The target was the DUF3828 domain-containing protein from Pseudomonas.

Target sequence: MRLHKKVYQALCLSALGLVLLGCSDKASTPQATVKQLADWYLKNGFKEGYSALFNIDDAKPLFDPAIIRLLGQAEAERDRQIKAHPEDKPPFVDNMFITGFQDRVDRYRITDTHQWGEIAHSQLAWSTLGDSTFNDTKVLLRKTPEGWRITDIIYDENHPAHRLTEALKIDR

Starting minibinder: SSSSSSSIEEADEEYLELLSEMYDRLEERARQRAAAGGDGGDEEELDREERALLEEYERLARQYERQQAEASSAFAEASQ

The predicted pose of the binder on its target:
């Protein structure tokens, strides 16, 4: 009988020797990354004149580099369309990229997290103000040397092609 | 419009699609494990399949990280 997965990982949460580097222990689990995204969104996602994804300097470290590049391409396309068609609503300005819907949210919960070594997913559920129901999303993550990073958000398990990586693609 | 940025976009897309498929396959295996109820033989085979998927992921992740490092070096040299 082989010993099952020994989680003798470094004591990354119990040793605070990296205190001067700030809260380096915050991204040691998939749940911590998802919590940071959700907390950031509640604080910043509904500021006047903001698209949450394009004003996310503090949240960028939560994402995989490939996602950060997709954001940059979407920002560049948005800026190009603003210049070319200033009278039209530009693409990529809605807040739906985090939750999959436009409504303001006021609560979240992380209800289920599955981890397979260095990849994981977490259920992140959102609720709107005054609503008792939750809308589930699935956040996909991988572990990197800099912590757990988000690789996608599936907005609806019944329509899994509806996800962050598809929403950020430039049409056609 | 078709130089190094186009190559990076294709690598990113392929990488993210493979990750999405890996997550789906691992979740399917987890459902199969739960449905099997911890039966010893079925559990051991599911463990082997899960390990093979994770090994494949590790190989793809290293390949992708190497490609990113090569692209970053080429960009830094071009910007000198």
């Amino acid at each position: 009988m082989r010993l099952h997965k020994k989680v003798y990982q470094a004591l990354c949460l119990s040793a605070l020797g990296l205190v001067l580097l700030g809260c380096s222990d915050k991204a040691s689990t998939p749940q911590a990354t998802v919590k940071q995204l959700a907390d950031w969104y509640l604080k910043n996602g509904f500021k006047e004149g903001y698209s949450a994804l394009f004003n996310i300097d503090d949240a960028k470290p939560l994402f995989d580099p490939a996602i950060i590049r997709l954001l940059g391409q979407a920002e560049a396309e948005r800026d190009r369309q603003i210049k070319a068609h200033p009278e039209d609503k530009p693409p990529f300005v809605d807040n739906m990229f985090i939750t999959g819907f436009q409504d303001r949210v006021d609560r979240y919960r992380i209800t289920d997290t599955h981890q397979w070594g260095e990849i994981a997913h977490s259920q992140l559920a959102w609720s709107t103000l005054g609503d008792s129901t939750f809308n589930d999303t699935k956040v996909l993550l991988r572990k990197t040397p800099e912590g757990w990073r988000i690789t996608d958000i599936i907005y609806d398990e019944n329509h899994p092609a509806h996800r962050l990586t598809e929403a950020l693609k430039i049409d056609r | 419009s078709s130089s190094s940025s186009s190559s990076i976009e294709e690598a990113d897309e392929e990488y993210l699609e493979l990750l999405s498929e890996m997550y789906d396959r691992l979740e399917e295996r987890a459902r199969q494990r739960a449905a099997a109820g911890g039966d010893g033989g079925d559990e051991e085979e599911l463990d082997r399949e899960e390990r093979a998927l994770l090994e494949e992921y590790e190989r793809l992740a290293r390949q992708y990280e190497r490609q990113q490092a090569e692209a970053s070096s080429a960009f830094a040299e071009a910007s000198q």

All structures and binding changes described here came from a computational model that judged predicted interfaces, and none was measured.

The first mutant, L16->F + L26->I, underperformed badly in silico. On the binder's first helix, L16 had rested against target A66 and I67, and L26 against target W116 and I119. The mutant could not be placed reliably. Both swaps stayed hydrophobic, so shape may have mattered, whether the bulk of a ring or branching near the backbone.

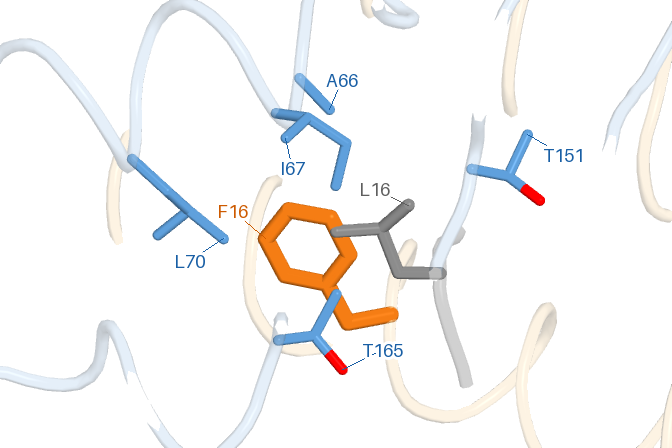
L16->F near target A66, I67 and T151, with the old side chain gray, the new one orange and target residues blue. The close-ups each come from a single predicted structure, whose polar contacts are dashed; the description keeps to bonds found in a majority of the models.

Y15->I + A30->I was predicted to be harmful. Binder Y15 had hydrogen-bonded to target D64 and R142 while lying against A66 and R142, whereas binder A30 only grazed target W116. No dependable pose emerged. Isoleucine cannot make tyrosine's hydrogen bonds, a plausible cost, though the larger residue at 30 may have contributed.

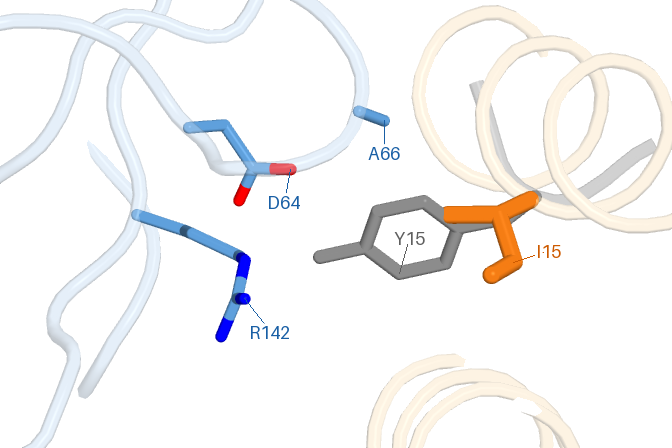
Y15->I beside target D64, A66 and R142.

Y15->K + Y23->W was far inferior by the score. Binder Y23 had fitted against target I119 and L140, hydrogen-bonding to T151 and the L141 backbone. The mutant's placement was uncertain, but tryptophan is bulkier and lacks the hydroxyl, while lysine at 15 would probably bring a positive charge near target R142.

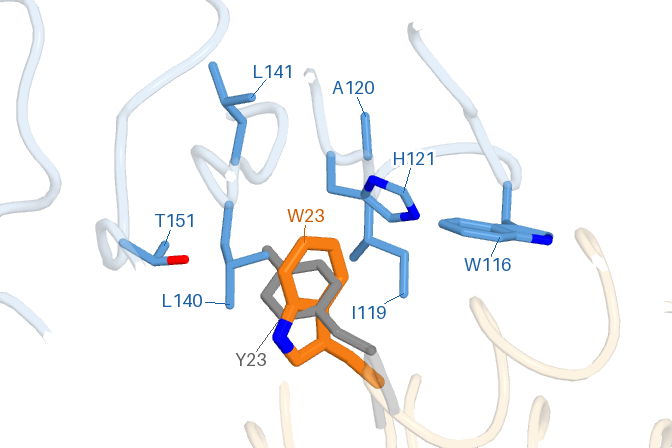
Y23->W overlaid on the parent's pose, among target I119, L140, L141 and T151.

With L16->G + E65->R, the prediction was severe damage. Glycine removed the side chain that had covered target A66 and I67, and it also tends to weaken helices. On the binder's second helix, arginine replaced a glutamate that had formed a salt bridge with target R142. Either could explain why the model found no convincing arrangement.

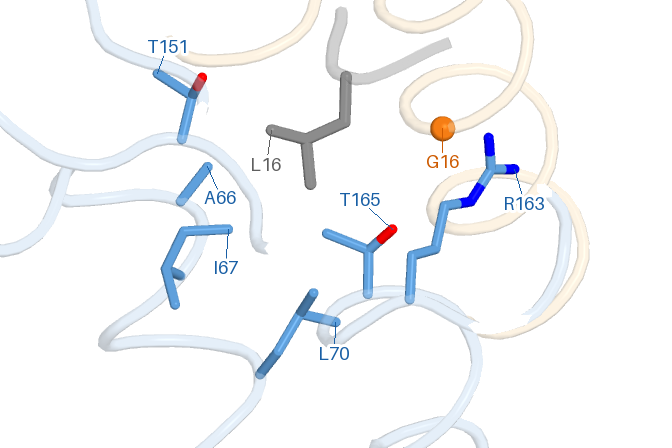
L16->G facing target A66, I67 and T151.

D12->N + E50->D was predicted to be harmless, though no improvement, and the parent sequence was retained. Binder N12 gave up the salt bridge to target R69 but stayed against A66 and R69 and hydrogen-bonded to the A66 backbone. The shorter D50 lost its hold on target W116. Meanwhile binder M22 met target I119 and binder Y64 met target A66, perhaps offsetting the losses.

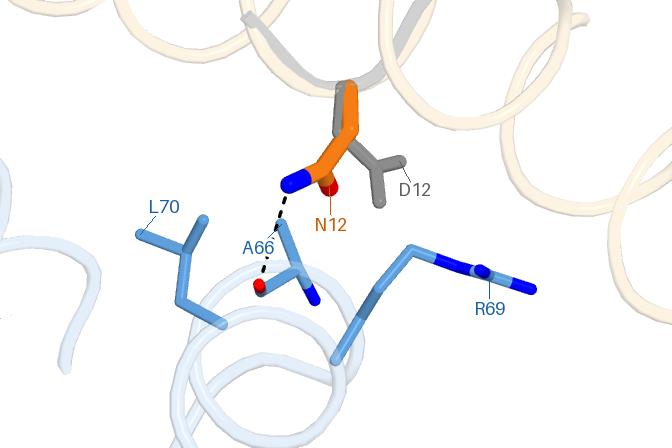
D12->N next to target A66, R69 and L70.

Y23->K + Y64->M underperformed by a wide margin in silico. Lysine put a flexible, charged chain where a ring had lain against the target's hydrophobic I119 and L140. Methionine could not replace binder Y64's hydrogen bond to target R69. With the pose unresolved, the two costs could not be separated.

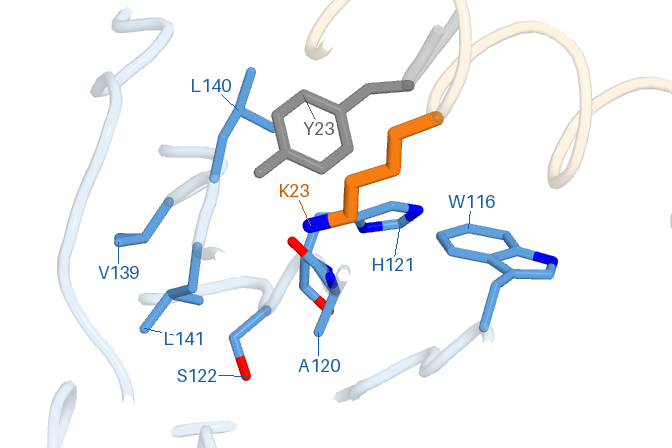
Y23->K superimposed on the parent's pose, near target H121, L140 and L141.

The mutant Y23->W + Q68->W was predicted to be very harmful. Binder Q68 had only skimmed target P65 and R69, and no trustworthy pose showed where a large ring would go. Tryptophan at 23 had now appeared in two poor mutants, suggesting that aromatic character alone was not enough there, although it was never tested by itself.

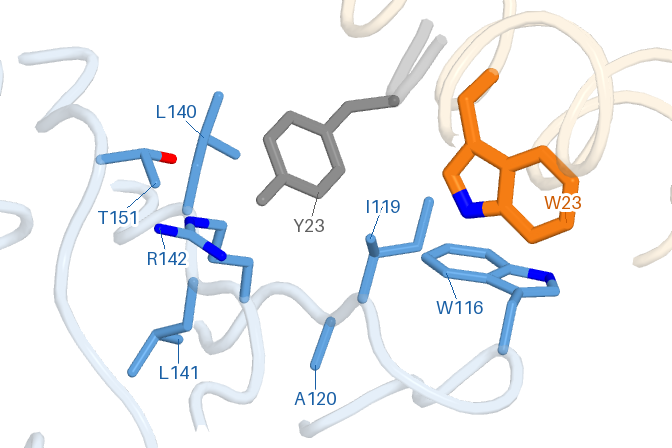
Y23->W placed on the parent's pose, with target I119, L140, L141 and T151.

E13->K + L54->F came out inferior by the score. Binder E13 had no persistent target contact, while L54, on the second helix, leaned on target W116. The mutant did not dock convincingly. Phenylalanine may have crowded that tryptophan, but the charge reversal at 13 could also have been responsible.

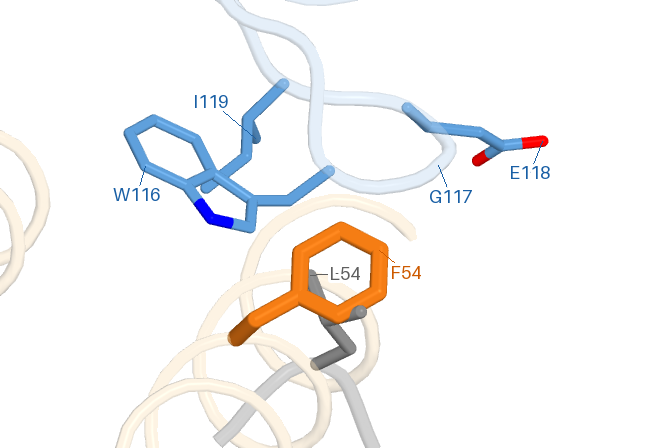
L54->F alongside target W116 and I119.

Y23->D + Q68->K was predicted to be damaging. Aspartate at binder position 23 was short and charged, an unlikely substitute for a ring against target I119 and L140. Lysine at 68 might also have been repelled by target R69. Both explanations were inferences from the parent's structure, since the mutant's own pose was unreliable.

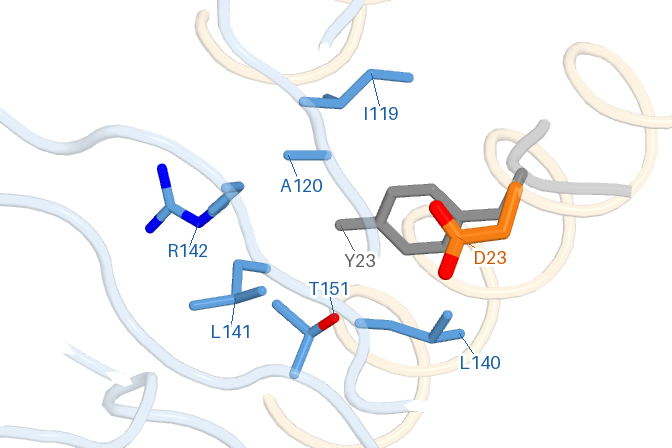
Y23->D set onto the parent's pose, near target I119, L140, L141 and T151.

E17->R + A30->S outperformed the parent sequence in silico and took its place. Binder position 17 had no lasting target contact before or after. S30, however, settled against target W116 and hydrogen-bonded to it, where alanine had hardly reached. Binder L16 also picked up target T165, while binder E50 let go of W116 and Y15 stopped packing on target R142. The small hydroxyl offered a plausible explanation, though an indirect effect of R17 remained possible.

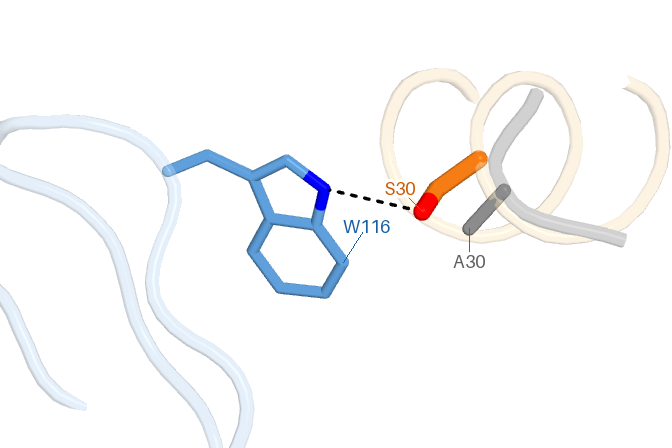
A30->S beside target W116.

E9->H + D24->E was predicted to be tolerated, with essentially no change, and was not carried forward. Binder E9 had lain against target Q73, whereas histidine only brushed L70 and Q73. Binder D24's marginal contact with target R163 disappeared with glutamate. These contacts seemed to contribute little.

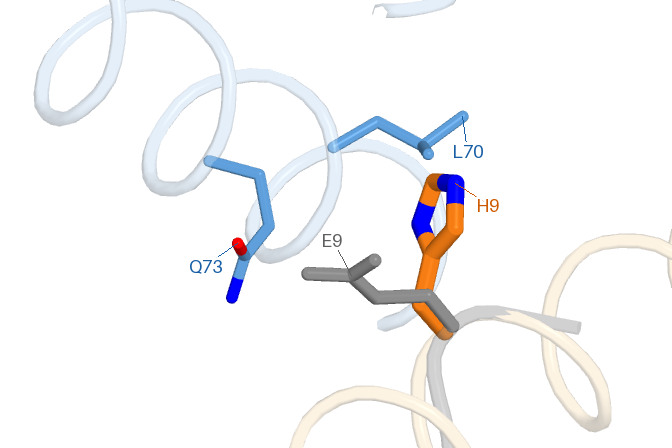
E9->H near target L70 and Q73.

D12->S + E13->V underperformed in silico. Binder S12 still touched target A66, but made a hydrogen bond to R69 in place of the salt bridge. In this parent, binder E13 lay against target K169; valine lost that contact and barely reached L70. Binder Y64's hydrogen bond to target R69 went too. Removing both acids near these basic residues may have been the cost, since neutral N12 had been tolerated earlier with E13 present.

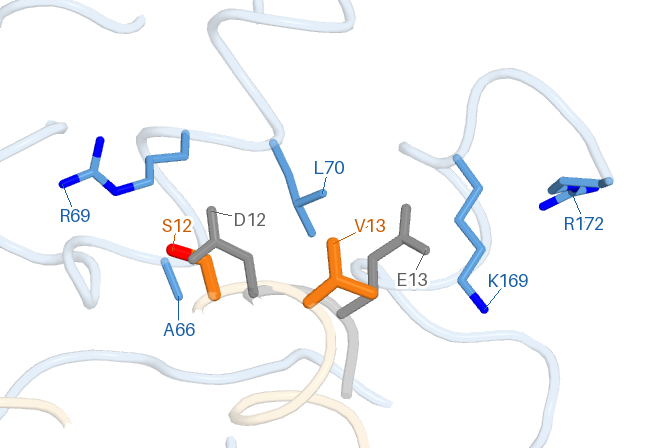
D12->S + E13->V with target A66, R69, L70 and K169.

For L16->V + Y23->F, the predicted effect was harmful. The smaller V16 kept target I67 and T165 but lost A66. In this parent's model, binder Y23 sat against target W116, H121, K138 and L140, hydrogen-bonding to H121. Phenylalanine lay against I119, A120, L140 and L141 with no such bond. Binder S20 gained a hydrogen bond to target D152, which apparently did not make up for the losses.

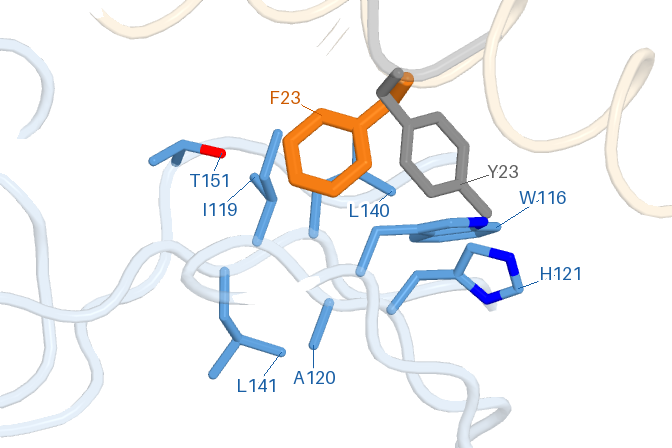
Y23->F among target I119, A120, H121 and L140.

Y57->H + Q68->A was superior by the score and became the parent sequence. Histidine kept binder position 57 against target I119, while alanine gave up a hydrogen bond to target R69. Elsewhere, binder I8 met target R69, Y15 shifted its packing from target A66 to R142, and L16 left target T165. Binder E58 also drew away from the like-charged target E118. That may have eased repulsion, but the contacts gave no clear explanation.

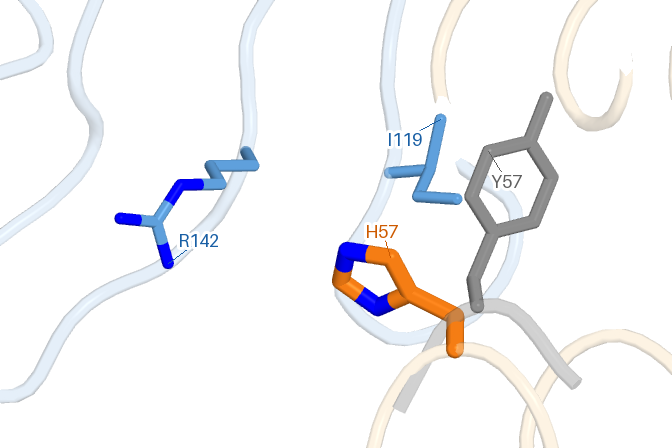
Y57->H next to target I119 and R142.

E9->R + Y64->N was predicted to be advantageous, and both swaps were carried forward. Binder R9 lay against target Q73 as glutamate had, and the compact N64 preserved the hydrogen bond to target R69. Binder E13 now reached target L70, and Y15 packed against and hydrogen-bonded to target D64, while the I8 contact with R69 and Y15's packing on R142 lapsed. The gain may have come from this slight reseating of the first helix.

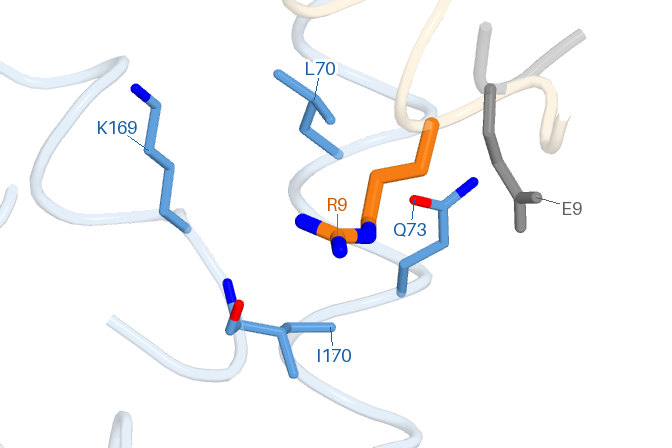
E9->R near target L70, Q73 and K169.

L26->R + E65->M proved much inferior by the score. Binder E65 no longer had a stable partner on the target, whereas L26 still covered target W116 and I119. No credible pose was found. Putting a charge on that hydrophobic patch seemed the likelier problem, though the swaps were not tested separately.

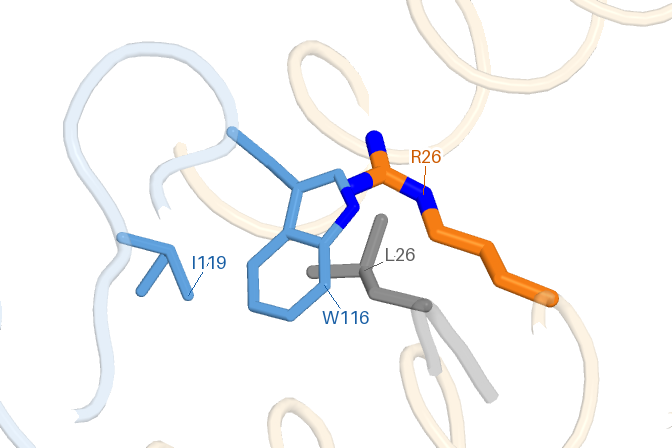
L26->R laid over the parent's pose, against target W116 and I119.

D12->E + Y23->F was predicted to be severely damaging. Binder E12 kept the salt bridge to target R69 and the contacts with A66 and L70. F23 remained against target I119, A120 and L140 and touched H121, but lost its packing on L141 and the hydrogen bonds to T151 and the L141 backbone. The missing hydroxyl was the likeliest cause, consistent with the earlier phenylalanine mutant, although the longer acid at 12 could not be cleared.

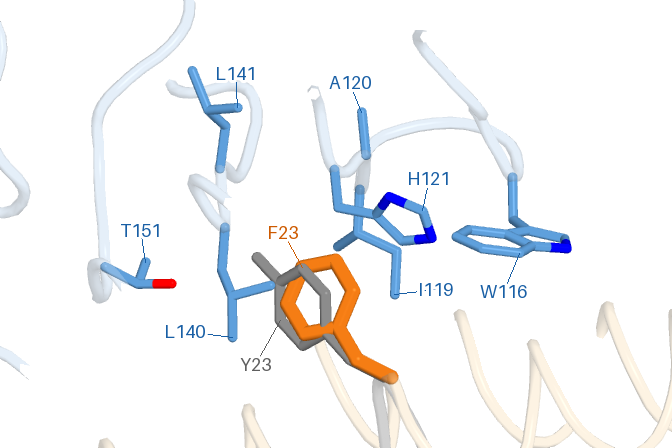
Y23->F with target I119, L140, L141 and T151.

The best design carried E9->R + E17->R + A30->S + Y57->H + Y64->N + Q68->A. It far outperformed the starting minibinder in silico, and its interface was predicted with confidence.

Final minibinder: SSSSSSSIREADEEYLRLLSEMYDRLEERSRQRAAAGGDGGDEEELDREERALLEEHERLARQNERQAAEASSAFAEASQ

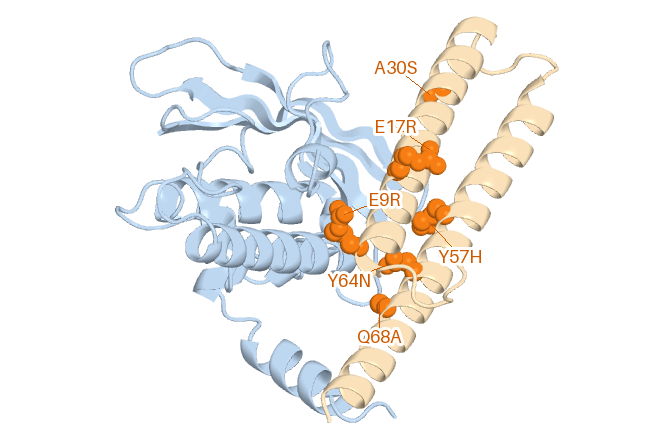
The whole final complex, with the target pale blue, the binder pale orange and side chains that differ from the start as orange spheres.

Against this target, the predictions favored an interface carried mainly by the binder's first helix, with the caveat that every swap was tested in a pair. The clearest preference was tyrosine at 23, its ring against target I119, A120, L140 and L141 and its hydroxyl able to bond to T151 and the L141 backbone. Every mutant with tryptophan, phenylalanine, lysine or aspartate there fared worse. Tyrosine was also favored at binder position 15, hydrogen-bonding to target D64 and R142.

The target's hydrophobic patches were best served by leucines: binder L16 on A66, I67, T151 and T165, and binder L26 and L54 on W116 and I119. Around them, the best model used binder D12 and N64 to engage target R69, E13 near target K169, S20 bonding to target R163, and E27 pairing with target K138, though S20 and E27 were never varied. A small polar residue at binder position 30 suited target W116, and the improved designs accommodated arginine at 9 and 17, histidine at 57 and alanine at 68.

The predictions argued against replacing either key tyrosine, changing the size or shape of those leucines, putting charge on the hydrophobic patches, or removing the acids at binder positions 12 and 13 together.